Designing a small binder for a MarR-type helix-turn-helix protein

The site on this target, an HTH marR-type domain-containing protein, poses a problem of mixed chemistry. Short strands expose hydrophobic side chains, while acidic residues and polar backbone groups lie close by. A binder has to cover the nonpolar surface without burying charges that have no partner.

The target sequence is: MSKKSSAENTRWLNPDEERAWRAYRRMVVAVQAATARDLAAVGLSEPDYEVLSTLSERPDHTSTLREQAAKMRWSRSRLSRHATRMEARGLLERAPDPADGRGCFLVLTAHGLDTLKNAAPTHVASARRHFIDRLSPEDLSALERIARKLEDVEG

The starting binder, 67 residues long, is: MLSEEEKARERARRLRRVQRWMDKNGFIYISPDVRVRPGPGYYVAIYRDLKKGGKLEAVEIPEEDLD

The predicted pose of the binder on its target:
Amino acid sequence: MSKKSSAENTRWLNPDEERAWRAYRRMVVAVQAATARDLAAVGLSEPDYEVLSTLSERPDHTSTLREQAAKMRWSRSRLSRHATRMEARGLLERAPDPADGRGCFLVLTAHGLDTLKNAAPTHVASARRHFIDRLSPEDLSALERIARKLEDVEG
Amino acid sequence: MLSEEEKARERARRLRRVQRWMDKNGFIYISPDVRVRPGPGYYVAIYRDLKKGGKLEAVEIPEEDLD
């Protein structure tokens, strides 16, 4: 077996592959920064908005901490700390989960719902300005096709 | 598949059954904005206990205990 270093056994990207990889990374950074900036102007972070929107979509305006963390692909501890900050701002409340001593329900408050409703037009407009309206129908179709190929990269 | 109206009627009926159970089981000083989550073989009622400073609490109710 060869005793080559790890660098010598690496299948490096060719120039076309490297350009595509770098373009993807630049796009993600630029779009996320722009949408986050617009959302911050109405007092929310992207994670704030994600939690609020998810809760609002459920008929009872509740979710378990576990379900919400899984949706966001966050650890439960990371989401718990974020939820504590949102609770301090009156956007949601926790209720102890009687079936899970380590768990809780996240509960959307009236203030949280009003905050989401006031921010939603700004958030949609931001997504259009910085992403959607810059893309052709063909671009949107390709993006969806590519996304389906990549949905399960974690495993 | 149930329509949105049928789903809303189902949720309203469920809420009334849970509220009757709570009345019978000593949940007297609670706010009227009870939320109900279904689970496997049970419901969770999320409610505000007015004697505990209005903090949210939850109680699990076996489905067989509802009228």

All structures and binding effects here come from computed models of the complex, and none is measured. Each candidate carries substitutions in the binder and is compared with the baseline, the best design up to that point.

Q: The binder's Ile46, on strand 2, rests against the target's Thr62, Phe105 and Val107. On strand 3, its Leu56 lies on the target's Glu93, Ala95 and Val107, and its Glu57 grazes Ala95 and Pro96. Is I46A + L56W + E57K predicted to be affinity-enhancing, affinity-reducing or affinity-neutral?

A: Affinity-reducing in the prediction, so the baseline stands. No reliable binding arrangement emerges. Alanine may leave a gap over the hydrophobic patch, and tryptophan may crowd its edge, but the substitutions cannot be judged separately.

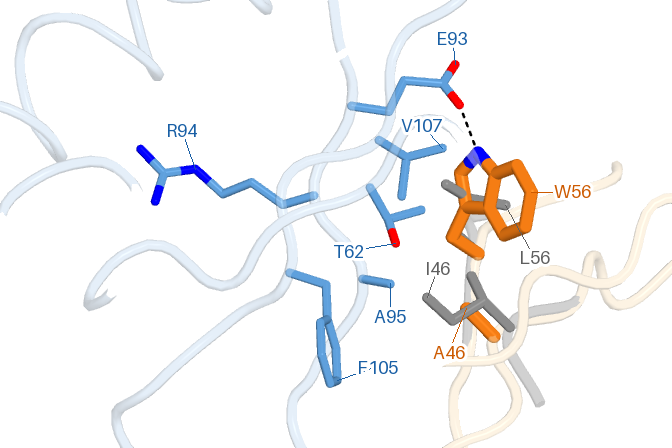
L56W and I46A near the target's Thr62, Glu93, Ala95, Phe105 and Val107, with old side chains in gray, new ones in orange and target residues in blue. In every panel, a dashed line is a polar contact in that particular model; the discussion ignores those that don't recur across predictions.

Q: The binder's Val44, on strand 2, touches the target's Phe105. Is predicted binding gained or reduced with V44I?

A: Neither; it is essentially unchanged, and valine stays. Isoleucine keeps the Phe105 contact and also reaches the target's Pro98. There seems to be room for an extra carbon, but little reward for it.

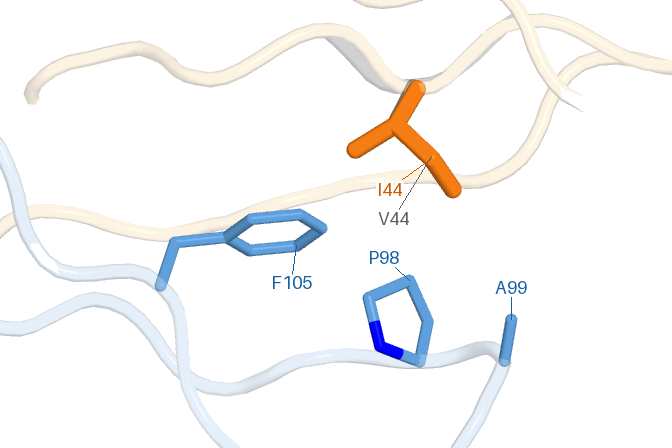
V44I beside the target's Pro98, Ala99 and Phe105.

Q: The binder's Ala58, on strand 3, sits against the target's Pro98 and Phe105. Suppose A58L were introduced. What would happen to predicted binding?

A: It would probably weaken, so alanine stays. The model cannot place the variant with confidence. Leucine suits these neighbours chemically, which suggests that the trouble is its size.

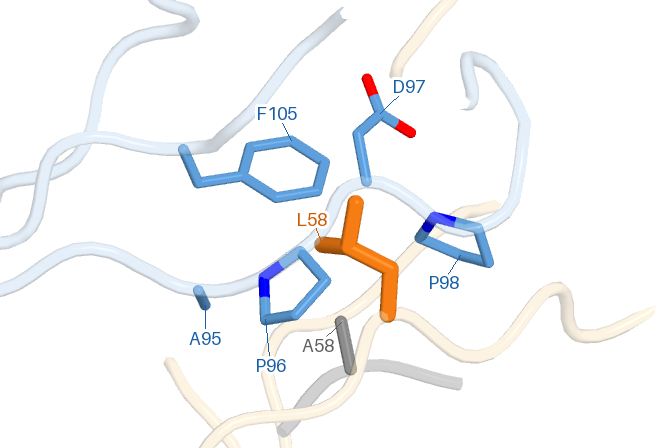
A58L, laid onto the earlier design's pose, near the target's Ala95, Pro98 and Phe105.

Q: Take the same binder Ala58, against the target's Pro98 and Phe105. Categorise A58M by its predicted effect: affinity-enhancing, affinity-reducing or affinity-neutral.

A: Predicted to be affinity-reducing, and not kept. Again there is no dependable pose. Methionine is unbranched and flexible, so the likely obstacle is added volume in general, beyond leucine's particular shape.

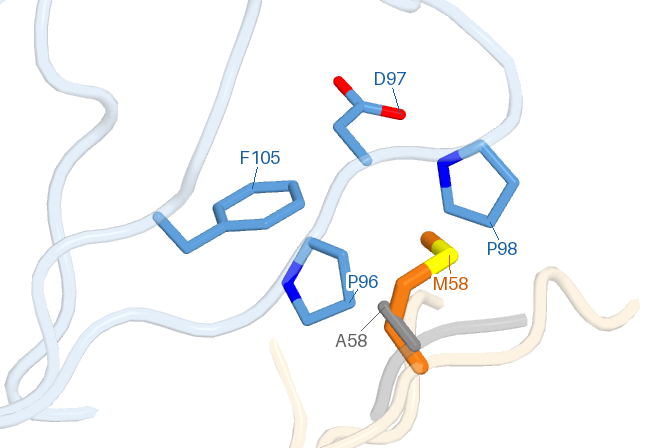
A58M near the target's Pro96, Asp97, Pro98 and Phe105.

Q: The binder's Ile30 lies in a loop and has no lasting contact with the target. Is predicted binding gained or reduced with I30N?

A: Gained, and by a large predicted margin; I30N enters the baseline. Asn30 makes no lasting contact either, so the contacts do not explain the result. Asparagine often suits turns and might help the loop hold its shape, but that is conjecture.

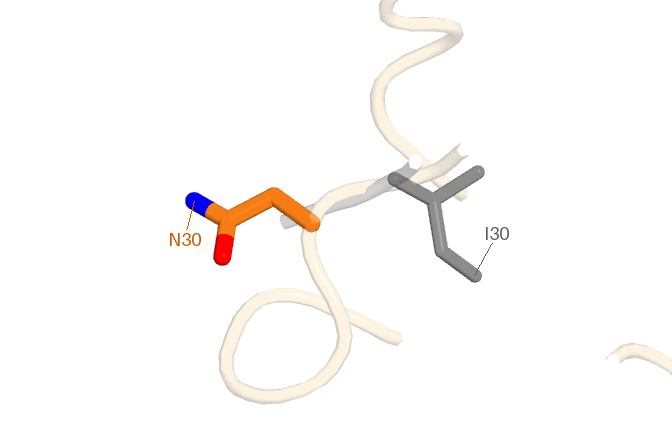
I30N, with no target residue close enough to be drawn.

Q: The binder's Lys24, in helix 1, makes no regular contact, and its Val36, on strand 1, just brushes the target's Asp60. Its Arg37 hydrogen-bonds to the target's Thr62, including the backbone, forms a salt bridge with Glu67 and leans on Phe105, while lying near the like-charged Arg58. What would K24R + V36I + R37Y do to predicted binding?

A: It would likely improve, and all three substitutions join the baseline. The binder's Tyr37 lies against the target's Ser63, Thr64, Glu67 and Phe105 and hydrogen-bonds to Glu67. Ile36 makes a backbone hydrogen bond to the target's Asp60, while Arg24 stays out of the interface. The binder's Arg11 trades contact with the target's Pro59 for a salt bridge to Asp60, and the binder's Pro38 now meets Pro59.

Tyrosine plausibly helps by offering a broad ring and a hydroxyl without repelling the target's Arg58, although no single substitution can take the credit.

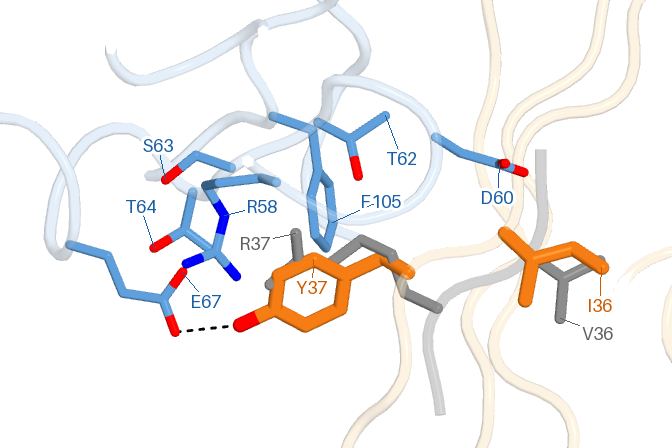
R37Y and V36I with the target's Arg58, Asp60, Thr62, Ser63, Thr64, Glu67 and Phe105.

Q: In this baseline, the binder's Ala58 still touches the target's Pro98 and Phe105. Is A58W expected to enhance affinity, reduce it or leave it alone?

A: The prediction is a large reduction, and alanine remains. No convincing complex forms. Together with leucine and methionine, tryptophan suggests that strand 3 runs too close to the target here to admit a big side chain.

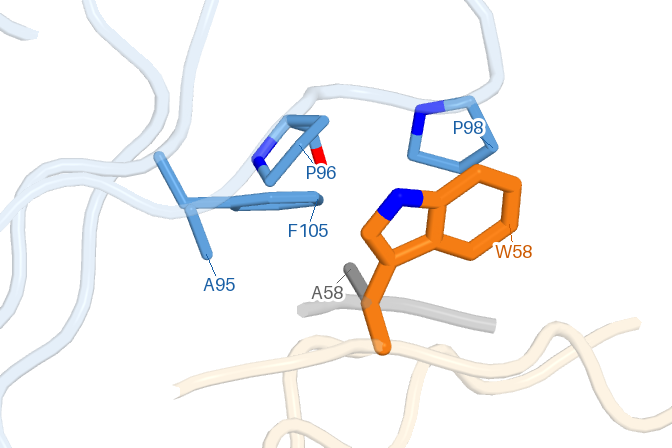
A58W near the target's Ala95, Pro96, Pro98 and Phe105.

Q: The binder's Arg35, on strand 1, hydrogen-bonds to the backbone of the target's Asp60 and Leu108 and lies along Asp60, Thr62 and Val107. The binder's Arg48 forms a salt bridge with the target's Glu93, and its Leu56 covers Ala95 and Val107. Is predicted binding gained or reduced with R35F + R48Q + L56A?

A: Sharply reduced in the model, so the baseline holds. The pose becomes too uncertain to read contacts from. These substitutions remove hydrogen-bond donors, a charge pair and hydrophobic bulk at once, and any of those losses could matter.

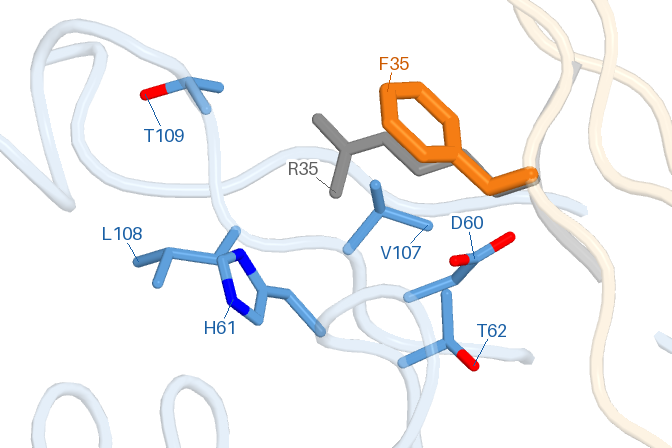
R35F, laid onto the earlier design's pose, near the target's Asp60, Thr62, Val107 and Leu108.

Q: Suppose R35L alone replaced the binder's Arg35, which bonds to the backbone of the target's Asp60 and Leu108 and lies along Asp60, Thr62 and Val107. What would happen to predicted binding?

A: Probably little change at all, and arginine stays. Leucine gives up the hydrogen bonds but still packs against Asp60, Thr62 and Val107. Much of arginine's value may therefore lie in its hydrocarbon stem, or leucine's packing may offset the lost bonds.

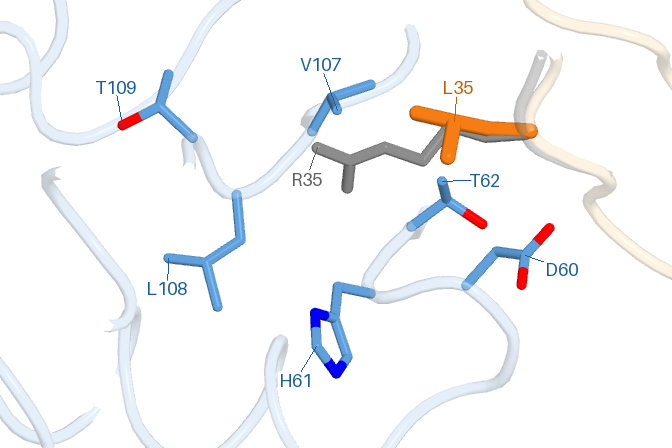
R35L beside the target's Asp60, Thr62, Val107 and Leu108.

Q: The binder's Val34, in a loop, skims the target's Asp60. On strand 3, its Ala58 meets the target's Pro98 and Phe105, and its Val59 grazes Pro98. Categorise the predicted effect of V34A + A58E + V59L: affinity-enhancing, affinity-reducing or affinity-neutral.

A: Predicted to be strongly affinity-reducing, and none is kept. The binder finds no trustworthy position. Glutamate is a natural suspect, since it brings bulk and charge to an apparently tight, nonpolar spot, but the other substitutions may contribute.

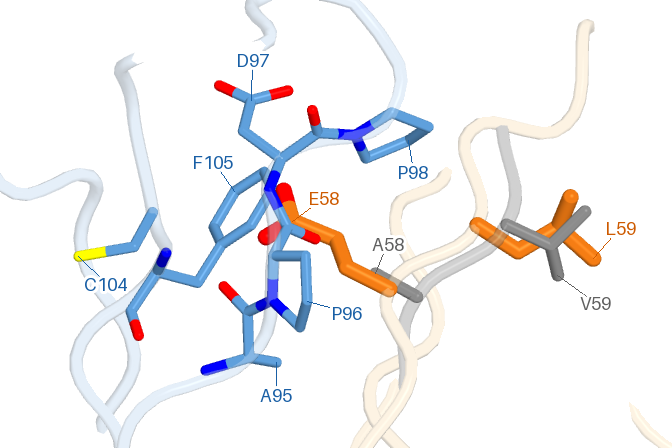
A58E and V59L, laid onto the earlier design's pose, near the target's Pro96, Asp97, Pro98 and Phe105.

Q: The binder's Ile36 makes a backbone hydrogen bond to the target's Asp60. Is predicted binding gained or reduced with I36K?

A: Greatly reduced, according to the prediction, so isoleucine stays. Lys36 has no stable contact, despite the acid nearby. The binder's Arg11 also loses its salt bridge to Asp60, Tyr37 its packing against the target's Glu67, and Pro38 its contact with the target's Pro59. A hydrophobic side chain here probably helps hold strand 1 in register.

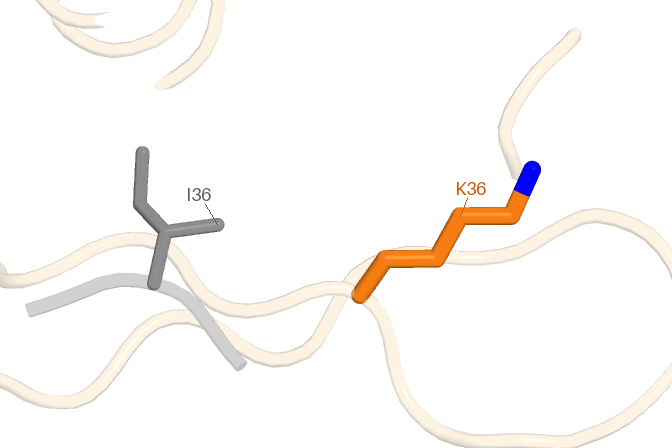
I36K, with the old binder laid onto the new pose and no target residue close enough to be drawn.

Q: The binder's Glu57, on strand 3, only brushes the target's Ala95 and Pro96. Suppose E57P were introduced. What would happen to predicted binding?

A: It would probably weaken a great deal, and glutamate stays. The binder shifts, leaving Pro57 without regular contact. Its Val44 gains the target's Pro98, but Tyr37 leaves Ser63, Pro38 leaves Pro59 and Ala58 leaves Phe105. Proline lacks an amide hydrogen and restricts the backbone, so it likely distorts the strand.

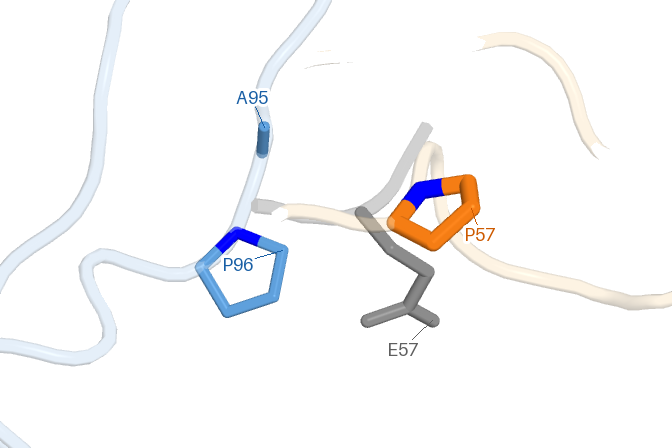
E57P near the target's Ala95 and Pro96.

Q: The binder's Arg35 bonds to the backbone of the target's Asp60 and Leu108 and lies along Asp60, Thr62 and Val107. Is R35V predicted to be affinity-enhancing, affinity-reducing or affinity-neutral?

A: Heavily affinity-reducing in the model, and not adopted. Valine touches only Asp60. The binder's Arg11 and Ile36 lose their bonds to that residue, and Pro38 parts from the target's Pro59. New contacts, from the binder's Tyr37 to the target's Arg58 and Thr62 and from its Tyr42 to Ala99, do not compensate. Since leucine is tolerated, the likely problem is reach: valine is too short to span across to Thr62 and Val107.

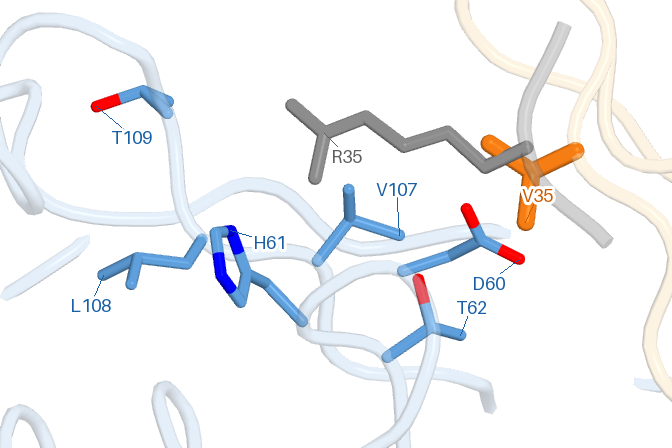
R35V beside the target's Asp60, Thr62, Val107 and Leu108.

Q: Consider again the binder's Ile36, with its backbone hydrogen bond to the target's Asp60. Is predicted binding gained or reduced with I36L?

A: Neither; it is about the same, and isoleucine stays. Leucine preserves the bond. Set beside lysine, this suggests that hydrophobic bulk matters more here than exact branching.

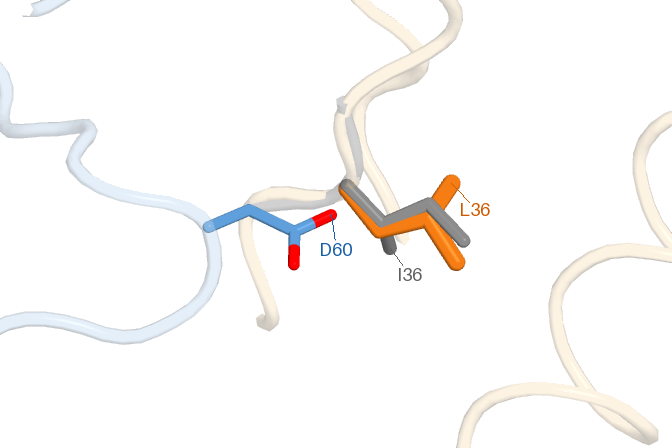
I36L beside the target's Asp60.

Q: The binder's Gly39, on strand 1, has no consistent contact with the target. What would happen to predicted binding if G39R were introduced?

A: It would likely improve, and G39R joins the baseline. Arg39 forms a salt bridge with the target's Asp97, and the binder's Glu60 comes to rest on Pro98. In exchange, the binder's Arg35 leaves the target's Thr62, Tyr37 leaves Ser63 and Pro38 leaves Pro59. Pairing a long, positive side chain with the loop's acid seems to outweigh those losses.

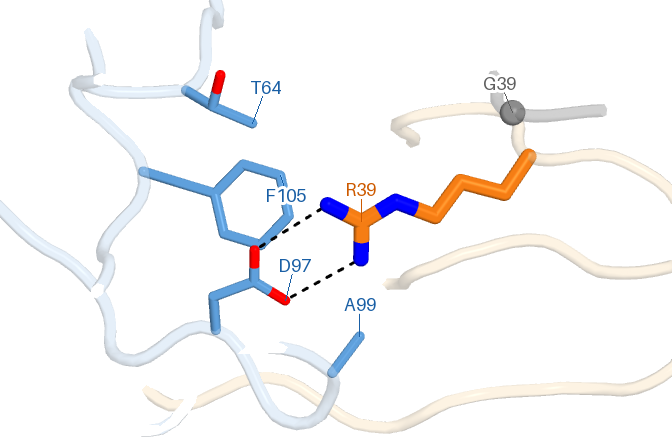
G39R with the target's Thr64, Asp97, Ala99 and Phe105.

Q: The binder's Ile46 now rests on the target's Phe105 and Val107. Categorise I46T by its predicted effect: affinity-enhancing, affinity-reducing or affinity-neutral.

A: Predicted to be severely affinity-reducing, so isoleucine remains. Threonine keeps Val107 but loses Phe105, and the binder's Tyr37 regaining the target's Ser63 is no remedy. Threonine branches as isoleucine does but is smaller and polar, so it probably covers this hydrophobic patch poorly.

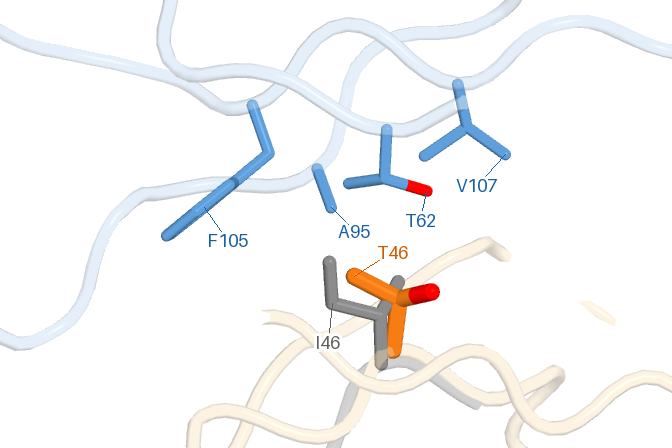
I46T near the target's Thr62, Ala95, Phe105 and Val107.

Q: The binder's Ile36 has its backbone bond to the target's Asp60, its Arg39 pairs with Asp97, and its Glu60 lies on Pro98. Is predicted binding gained or reduced with I36V + R39G + E60K?

A: Reduced in the model, and the baseline stands. Val36 only skims Asp60, and Gly39 loses the salt bridge, while Lys60 touches the target's Pro98 and Ala99. The binder's Tyr37 picks up the target's Arg58, Thr62 and Ser63, but Arg35 loses its bond to Leu108 and Ile46 loses Val107. The result fits the earlier benefit of Arg39, though the individual effects cannot be separated.

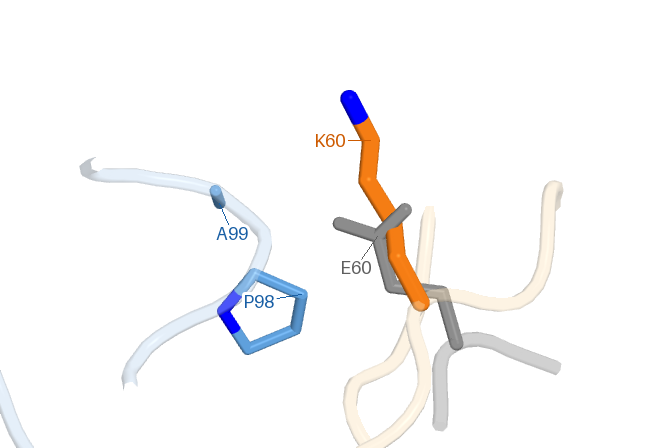
E60K near the target's Pro98 and Ala99.

The best design overall carries K24R + I30N + V36I + R37Y + G39R. It is predicted to bind far better than the starting binder, with a confidently modelled interface.

Its sequence is: MLSEEEKARERARRLRRVQRWMDRNGFIYNSPDVRIYPRPGYYVAIYRDLKKGGKLEAVEIPEEDLD

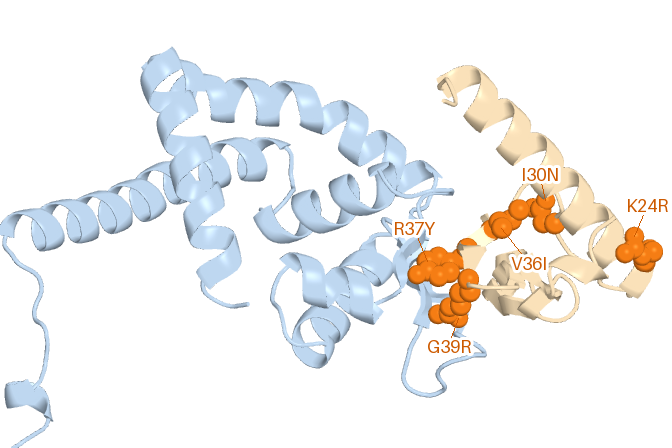
The whole final complex, with the target in pale blue, the binder in pale orange and the side chains that differ from the start as orange spheres.

For this target, the predictions favor a hydrophobic centre with polar partners around it. Over the target's Phe105 and Val107, they favor isoleucine at binder position 46, supported by valine or isoleucine at 44 and by the retained Leu56. Position 58, facing the target's Pro98, does best with the small alanine. On strand 1, position 35 needs the reach of arginine or leucine, and position 36 suits isoleucine or leucine. Tyr37, introduced as part of a group, lies on the target's Phe105 and bonds to Glu67.

At the rim, the favored design pairs its Arg39 with the target's Asp97, Arg11 with Asp60 and Arg48 with Glu93, although only Arg39 is tested alone. Asparagine at binder position 30 is strongly favored for reasons the contacts do not reveal. The predictions argue against bulk at binder position 58, a smaller polar residue at 46, valine at 35, lysine at 36 and proline at 57.